# A nanobody against a putative gamma-glutamylcyclotransferase

The target, a putative gamma-glutamylcyclotransferase from Pseudomonadota: MQNNDADALVNLRPENLFIYGSLAPGCPNHHIVDHIQGEWQPGTVEGYLVPKGWGAAMGFPGIVVTGSTKPKEKVKGMMLSSSQLRDNWAMLDDFEGEQYERIIVPVKLESGHIVDAYIYQIKPSK

The starting binder, a 115-residue nanobody: QVQLQESGGGLVQPGGSLRLSCAASGSISRFNALGWYRQPPGKQREWVATIFSKGRLMYADSVKGRFAISRDNAKNTVYLQMNDLKPEDTAVYYCNAARPFENSWGQGTQVTVSS

In silico complex, binder last:
Amino acid sequence: MQNNDADALVNLRPENLFIYGSLAPGCPNHHIVDHIQGEWQPGTVEGYLVPKGWGAAMGFPGIVVTGSTKPKEKVKGMMLSSSQLRDNWAMLDDFEGEQYERIIVPVKLESGHIVDAYIYQIKPSK
Amino acid sequence: QVQLQESGGGLVQPGGSLRLSCAASGSISRFNALGWYRQPPGKQREWVATIFSKGRLMYADSVKGRFAISRDNAKNTVYLQMNDLKPEDTAVYYCNAARPFENSWGQGTQVTVSS
């Protein structure tokens, strides 16, 4: 076994994705991520919901976490923990489109634990 | 809201092939993901294949190398070519068109692979 194979196995640790919109369990687009094996936990992030992004015309605001001085609020959602996310980031980026960017944020779980997770936020204005 | 209608299902022997079609009532080019899902008898619906607007293709491990998803935007149609069919491929097959806030499902077409 080459050292590359051993390093690849170490890099299979679970990653986290926080979902506050239509991809969440029980929501209309959950089937897009349903094949990703992992654990789902409810949680909250602090951010500001804005009527921007591909969903704004349909009544689904996007979140802004970075680059705003506006008061942040608690946004409820679901966090997916999965070692398969590393194989799915490219398709998730494709699905969310160019108006969103993937960033890391702290998520407060119902257990009280705070863990880092990726989230798709509205890209900052130029 | 686009409407989707699958066709091309049927009864086939193991090792055979089928081509499913999913005709849309309007443009499919606006969707970020076009996909096929299936529900085997007595089981939950499971993912089969997806083609994304940028051309990325993804397949469930159980169908890789046997199934091929494709699209024809001019005909507003999504296809699933199914080769080397196996009894475990028996299911109702559903077409889906999705973007973050628009989601449509077809009514399904039955595929039965029986020896």
């Amino acid at each position: 076994m080459q050292n590359n194979d051993a390093d690849a196995l170490v890099n299979l640790r679970p990653e986290n994705l926080f979902i506050y919109g239509s991809l969440a369990p029980g929501c209309p687009n959950h089937h897009i991520v349903d094949h990703i094996q992992g654990e789902w936990q409810p949680g909250t992030v602090e951010g500001y919901l804005v009527p921007k992004g591909w969903g704004a015309a349909m009544g689904f605001p996007g979140i802004v976490v970075t680059g705003s001085t506006k008061p942040k609020e608690k946004v409820k959602g679901m966090m997916l923990s999965s070692s398969q996310l590393r194989d799915n980031w490219a398709m998730l980026d494709d699905f969310e489109g160019e108006q969103y960017e993937r960033i890391i944020v702290p998520v407060k779980l119902e257990s009280g634990h705070i863990v880092d997770a990726y989230i798709y936020q509205i890209k900052p204005s130029k | 809201q686009v409407q989707l209608q699958e066709s091309g299902g049927g009864l086939v022997q193991p090792g055979g092939s089928l081509r499913l079609s999913c005709a849309a009532s309007g443009s499919i080019s606006r969707f970020n993901a076009l996909g096929w899902y299936r529900q085997p008898p007595g089981k939950q619906r499971e993912w089969v294949a997806t083609i994304f607007s940028k051309g990325r293709l993804m397949y469930a491990d159980s169908v890789k190398g046997r199934f091929a998803i494709s699209r024809d935007n001019a005909k507003n149609t999504v296809y699933l070519q199914m080769n080397d069919l196996k009894p475990e491929d028996t299911a109702v097959y559903y077409c889906n068109a999705a973007r973050p806030f628009e989601n449509s499902w077809g009514q399904g077409t039955q595929v039965t692979v029986s020896s």

The site was largely helical. Target Pro28, Asn29 and His31 offered hydrogen bonds to the binder's CDR3 loop, whose tip lay against target Trp54 and Phe95, while CDR2 covered target Met91 and Asp94. Numbering runs sequentially along each chain, not by an antibody scheme.

All structures and outcomes here were computed, not measured. Each variant was made from, and compared with, the best design so far, called the reference.

## CDR3 and CDR2 across the site

The first variant was Lys54→Arg/Ala98→Tyr. Binder Lys54 had rested on target Asp94, while Ala98 had only grazed target Asn29, His31, Ile32 and Phe95. In this variant, the predicted interaction was greatly weakened. No reliable pose emerged. A tyrosine may have been too large for the space around Ala98, but the two mutations were not separated.

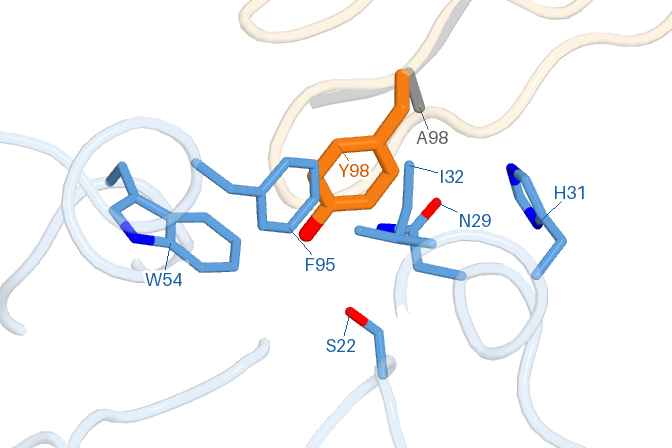
Ala98→Tyr laid onto the reference pose near target Asn29, His31, Ile32 and Phe95, with the old side chain gray, the new one orange and target residues blue. Only one of the repeated predictions is pictured each time, with dashes for its possible hydrogen bonds; the text goes by what most predictions agree on, which may be fewer bonds.

Ala98→Gln/Asn103→Leu changed the same alanine along with binder Asn103, which had hydrogen-bonded to target Asn29, His31 and the Pro28 backbone. Relative to the reference, the pair seemed to strongly disfavor modelled complex formation. The binder could not be placed with confidence. Leucine's side chain cannot form hydrogen bonds, a plausible cost, though crowding by glutamine could also have contributed.

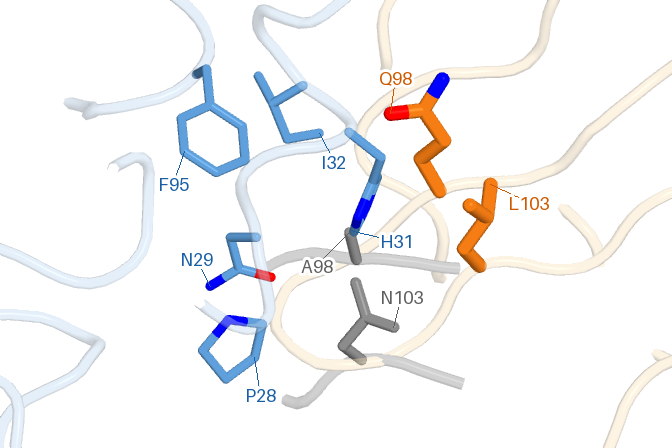
Ala98→Gln/Asn103→Leu beside target Pro28, Asn29, His31, Ile32 and Phe95.

Arg99→Asn altered a CDR3 residue whose backbone had hydrogen-bonded to target Asn29. This variant's predicted binding outperformed that of the starting design, and it became the reference. Asn99 kept the same bond, as a backbone contact can when the side chain changes. The contacts did not explain the gain.

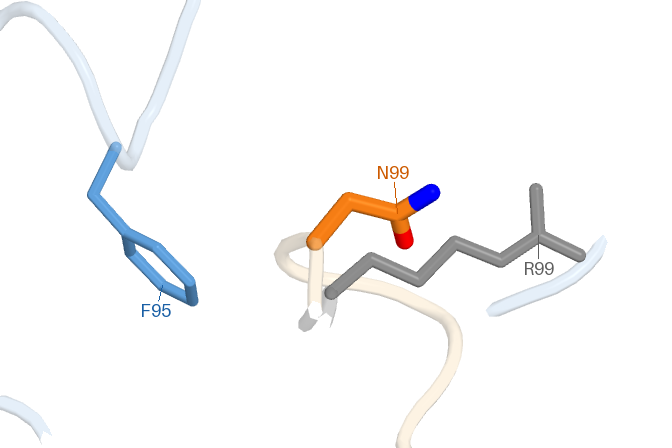
Arg99→Asn shown with target Phe95.

In Met58→Trp/Asn96→Tyr, binder Met58 had lain against target Met91, and Asn96 had both touched and hydrogen-bonded to target His31. Here the mutations sharply lowered predicted binding. There was no dependable pose to inspect. Both introduced large rings where smaller side chains already reached the target, so either might have forced the surfaces apart.

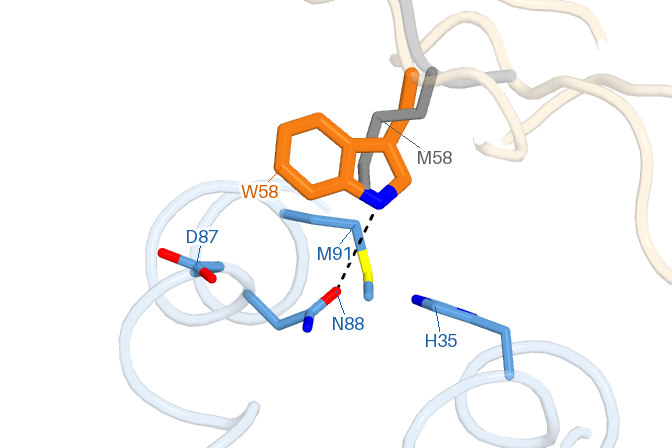
Met58→Trp near target His35, Asp87, Asn88 and Met91.

## The CDR3 tip and binder position 52

Phe52→Tyr/Phe101→Gly changed two aromatic residues. In the current reference, binder Phe52 had contacted target Met91, Asp94 and Phe95, and Phe101 had leaned on target Lys52, Trp54, Gly55 and Tyr100. The computed interaction was strengthened, and both mutations joined Asn99 in the reference.

Tyr52 stayed against target Met91 and Asp94, whereas Gly101 only brushed target Trp54, Gly55, Ala57 and Met58. Elsewhere, binder Tyr37 gained a hydrogen bond to the target His31 backbone, and binder Pro100 regained contact with target Trp54. Removing a bulky ring may have let the loop settle, although this variant alone could not assign the credit.

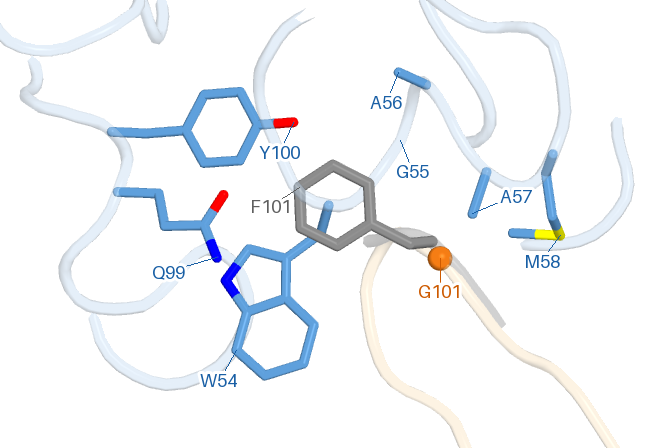
Phe101→Gly beside target Trp54, Gly55, Ala57, Met58 and Tyr100.

Pro100→Glu/Gly101→Thr replaced that glycine and the proline before it, which had nestled against target Trp54, Phe95, Glu96 and Tyr100. Compared with the reference, the pair was predicted to strongly disfavor complex formation. The pose became uncertain. Glutamate would have put a negative charge among aromatic rings and near target Glu96, and both mutations could have reshaped the loop, so neither could be blamed alone.

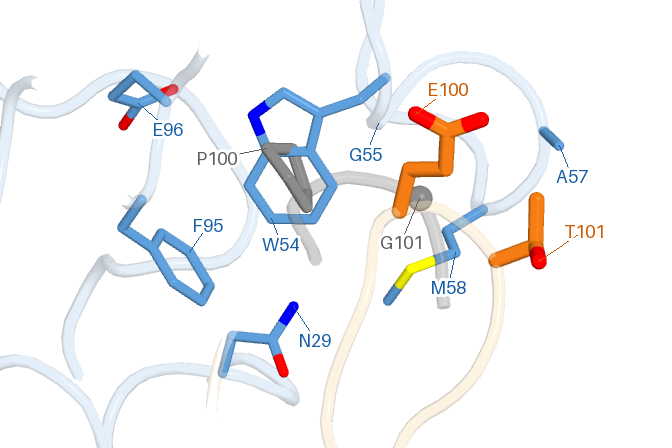
Pro100→Glu/Gly101→Thr with target Trp54, Met58, Phe95 and Glu96.

Gly101→Val added a branched side chain where glycine had skimmed the surface around target Trp54. The variant's predicted binding fell short of the reference's. Valine packed against target Trp54, Gly55 and Met58, but binder Pro100 lost contact with target Glu96. New packing at one position had apparently come at the expense of its neighbor's fit.

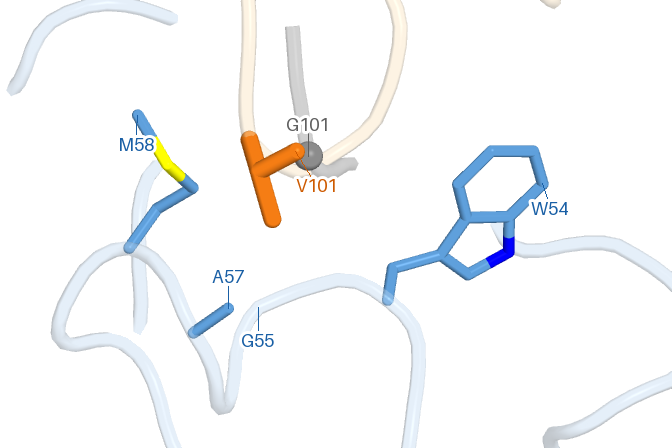
Gly101→Val beside target Trp54, Gly55, Ala57 and Met58.

In Tyr52→Asn/Asn103→Asp, binder Tyr52 had covered target Met91 and Asp94, and Asn103 had hydrogen-bonded to target Pro28, Asn29 and His31. Here expected binding dropped steeply. No trustworthy pose was found. Asparagine offers less packing surface than a ring, and aspartate lacks the amide that can donate a hydrogen bond to a backbone carbonyl; either loss could have mattered.

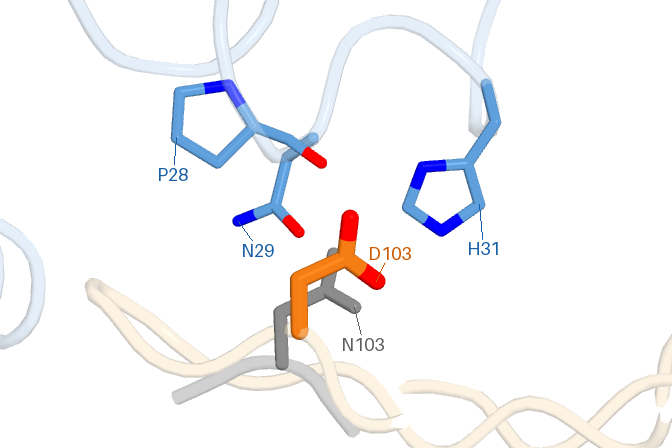
Asn103→Asp laid onto the reference pose beside target Pro28, Asn29 and His31.

Tyr52→Arg changed only the ring lying on target Met91 and Asp94. The modelled interaction was severely weakened. The binder had no well-defined placement. Although arginine might seem a natural partner for target Asp94, binder Arg56 already formed a salt bridge there. Position 52 probably needed a flat packing surface more than another positive charge.

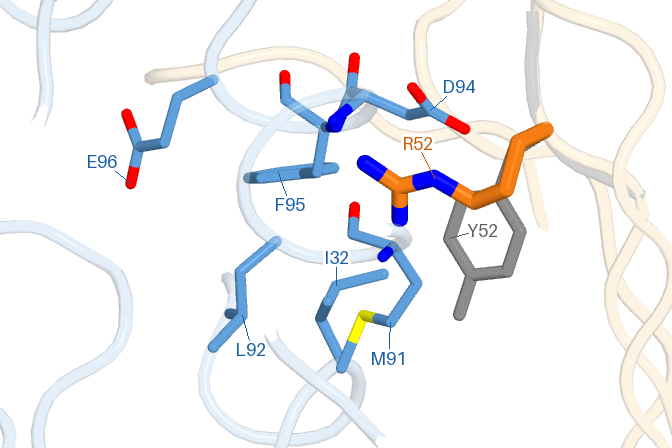
Tyr52→Arg laid onto the reference pose near target Met91, Asp94 and Phe95.

Gly101→Ile put a larger hydrophobic residue where glycine had lightly met target Trp54, Gly55, Ala57 and Met58. Relative to the reference, it seemed to disfavor complex formation in the prediction. Isoleucine made only glancing contact with target Met58 and Phe60. The backbone of binder Pro100 gained a hydrogen bond to target Ser22, but binder Asn99 and Pro100 both lost their packing against target Trp54. As with valine, the side chain appeared to disturb the rest of the tip.

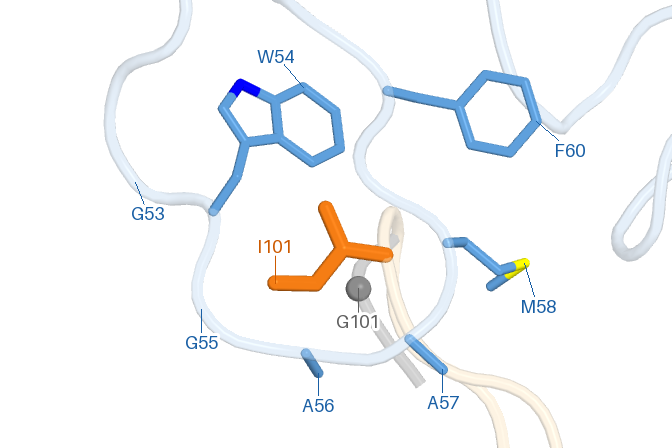
Gly101→Ile near target Trp54, Gly55, Met58 and Phe60.

Tyr52→Trp/Asn99→Leu enlarged the ring over target Met91 and Asp94 and replaced binder Asn99, which had touched target Trp54 and bonded through its backbone to target Asn29. The variant's computed binding was far below the reference's. Its pose was unreliable. Tryptophan may have exceeded the available space, but an effect of leucine could not be excluded.

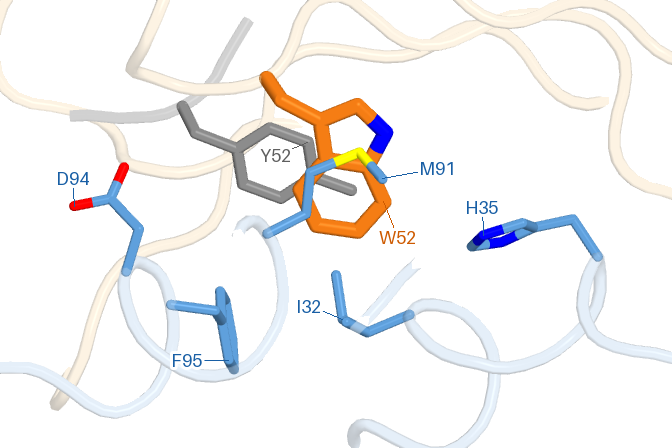
Tyr52→Trp with target Ile32, His35, Met91, Asp94 and Phe95.

Gly101→Pro again replaced the glycine lying loosely beside target Trp54 and Gly55. Here the mutation greatly lowered predicted binding. No convincing pose remained. Proline restricts the backbone, whereas glycine permits angles that other residues rarely adopt. Together with valine and isoleucine, this suggested that the tip needed glycine's freedom, its small size, or both.

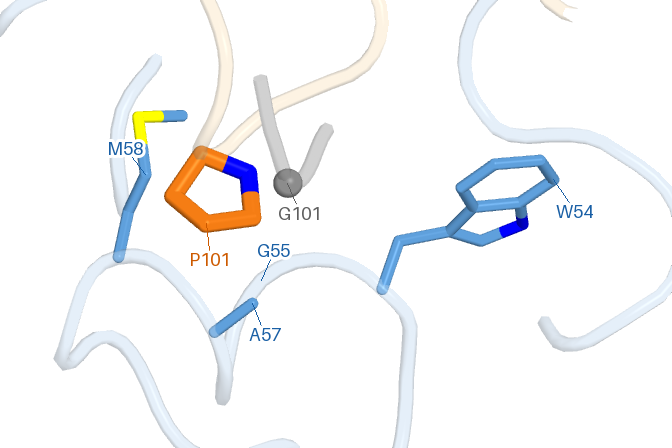
Gly101→Pro laid onto the reference pose near target Trp54, Gly55, Ala57 and Met58.

## Contacts around target His31, Met91 and Trp54

Asn96→His replaced the binder amide that had sat against target His31 and hydrogen-bonded to it. In this variant, the predicted interaction was much weakened. His96 lost those contacts and only grazed target Ile32; new packing between binder Asn103 and target Pro28 did not compensate. Histidine can form hydrogen bonds too, so asparagine's size and geometry probably mattered, in keeping with the earlier variant containing Tyr96.

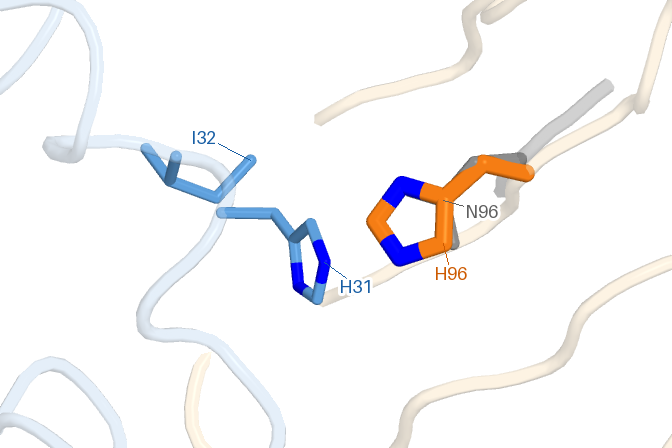
Asn96→His beside target His31 and Ile32.

Tyr52→Phe removed the hydroxyl from the ring on target Met91 and Asp94, restoring the starting residue. It seemed to leave predicted complex formation essentially unaffected, and the reference kept Tyr52. Phenylalanine contacted the same residues, although binder Tyr37 lost its hydrogen bond to the target His31 backbone. The hydroxyl thus appeared dispensable, which pointed to Phe101→Gly as the main source of the earlier paired gain.

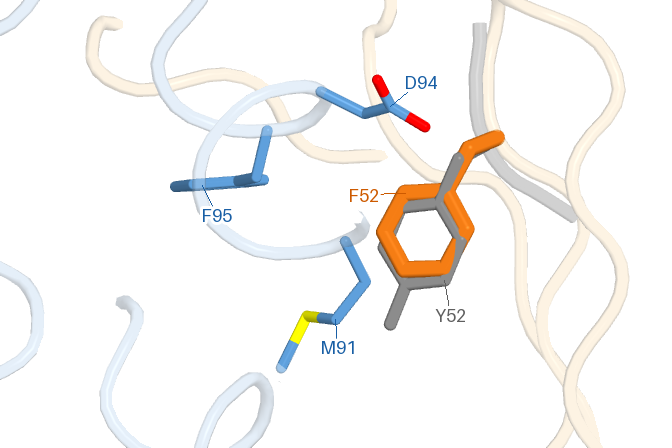
Tyr52→Phe with target Met91, Asp94 and Phe95.

Pro100→Trp placed a large aromatic residue where proline had fitted against target Trp54, Phe95, Glu96 and Tyr100. The variant underperformed the reference in predicted binding by a wide margin. It could not be positioned reliably. Since the variant containing Glu100 had also fared poorly, proline's compact ring and constrained backbone probably suited this surface.

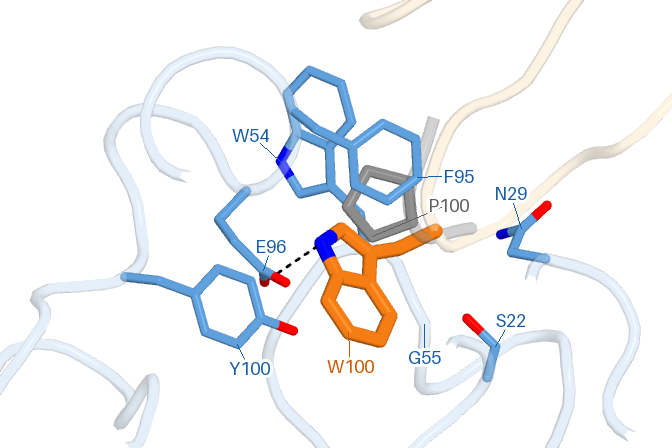
Pro100→Trp near target Trp54, Phe95, Glu96 and Tyr100.

## The interface as a whole

The best design carried Phe52→Tyr/Arg99→Asn/Phe101→Gly. It was predicted to bind far better than the start, with a confidently modelled interface.

Its sequence: QVQLQESGGGLVQPGGSLRLSCAASGSISRFNALGWYRQPPGKQREWVATIYSKGRLMYADSVKGRFAISRDNAKNTVYLQMNDLKPEDTAVYYCNAANPGENSWGQGTQVTVSS

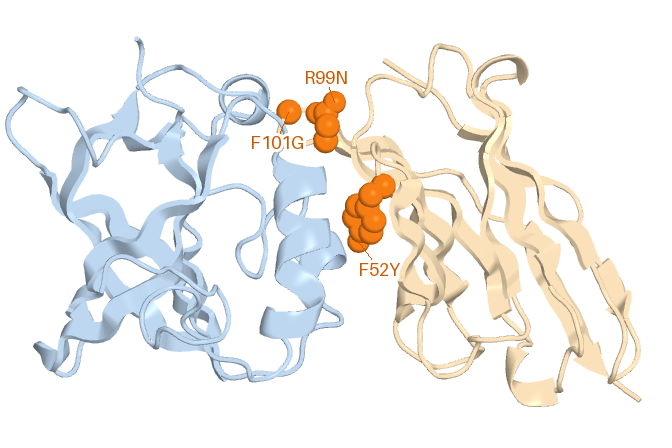
The whole final complex, with the target pale blue, the binder pale orange and the side chains that differ from the start as orange spheres.

Around target Pro28, Asn29 and His31, the predictions favored small hydrogen-bonding amides at binder positions 96 and 103, with alanine at 98. The evidence was clearest for Asn96, because the other two changed only in pairs. Binder Tyr37 and Trp105 also lay against target His31, and binder Asn32 and Ala33 against target Phe95, but none of these was varied.

Over target Met91 and Asp94, the predictions favored phenylalanine or tyrosine at binder position 52. Arginine fared poorly there, as did paired variants containing asparagine or tryptophan. Nearby, binder Met58 added packing, while binder Arg56 and Lys54 formed salt bridges with target Asp94 and Glu98, respectively.

Against target Trp54 and Phe95, the predictions favored a compact CDR3 tip: asparagine over arginine at 99, proline at 100 to supply the packing, and glycine at 101. They argued against a bulky replacement for the proline, and against an aromatic, branched or rigid residue in the glycine's place, even one that added contacts of its own.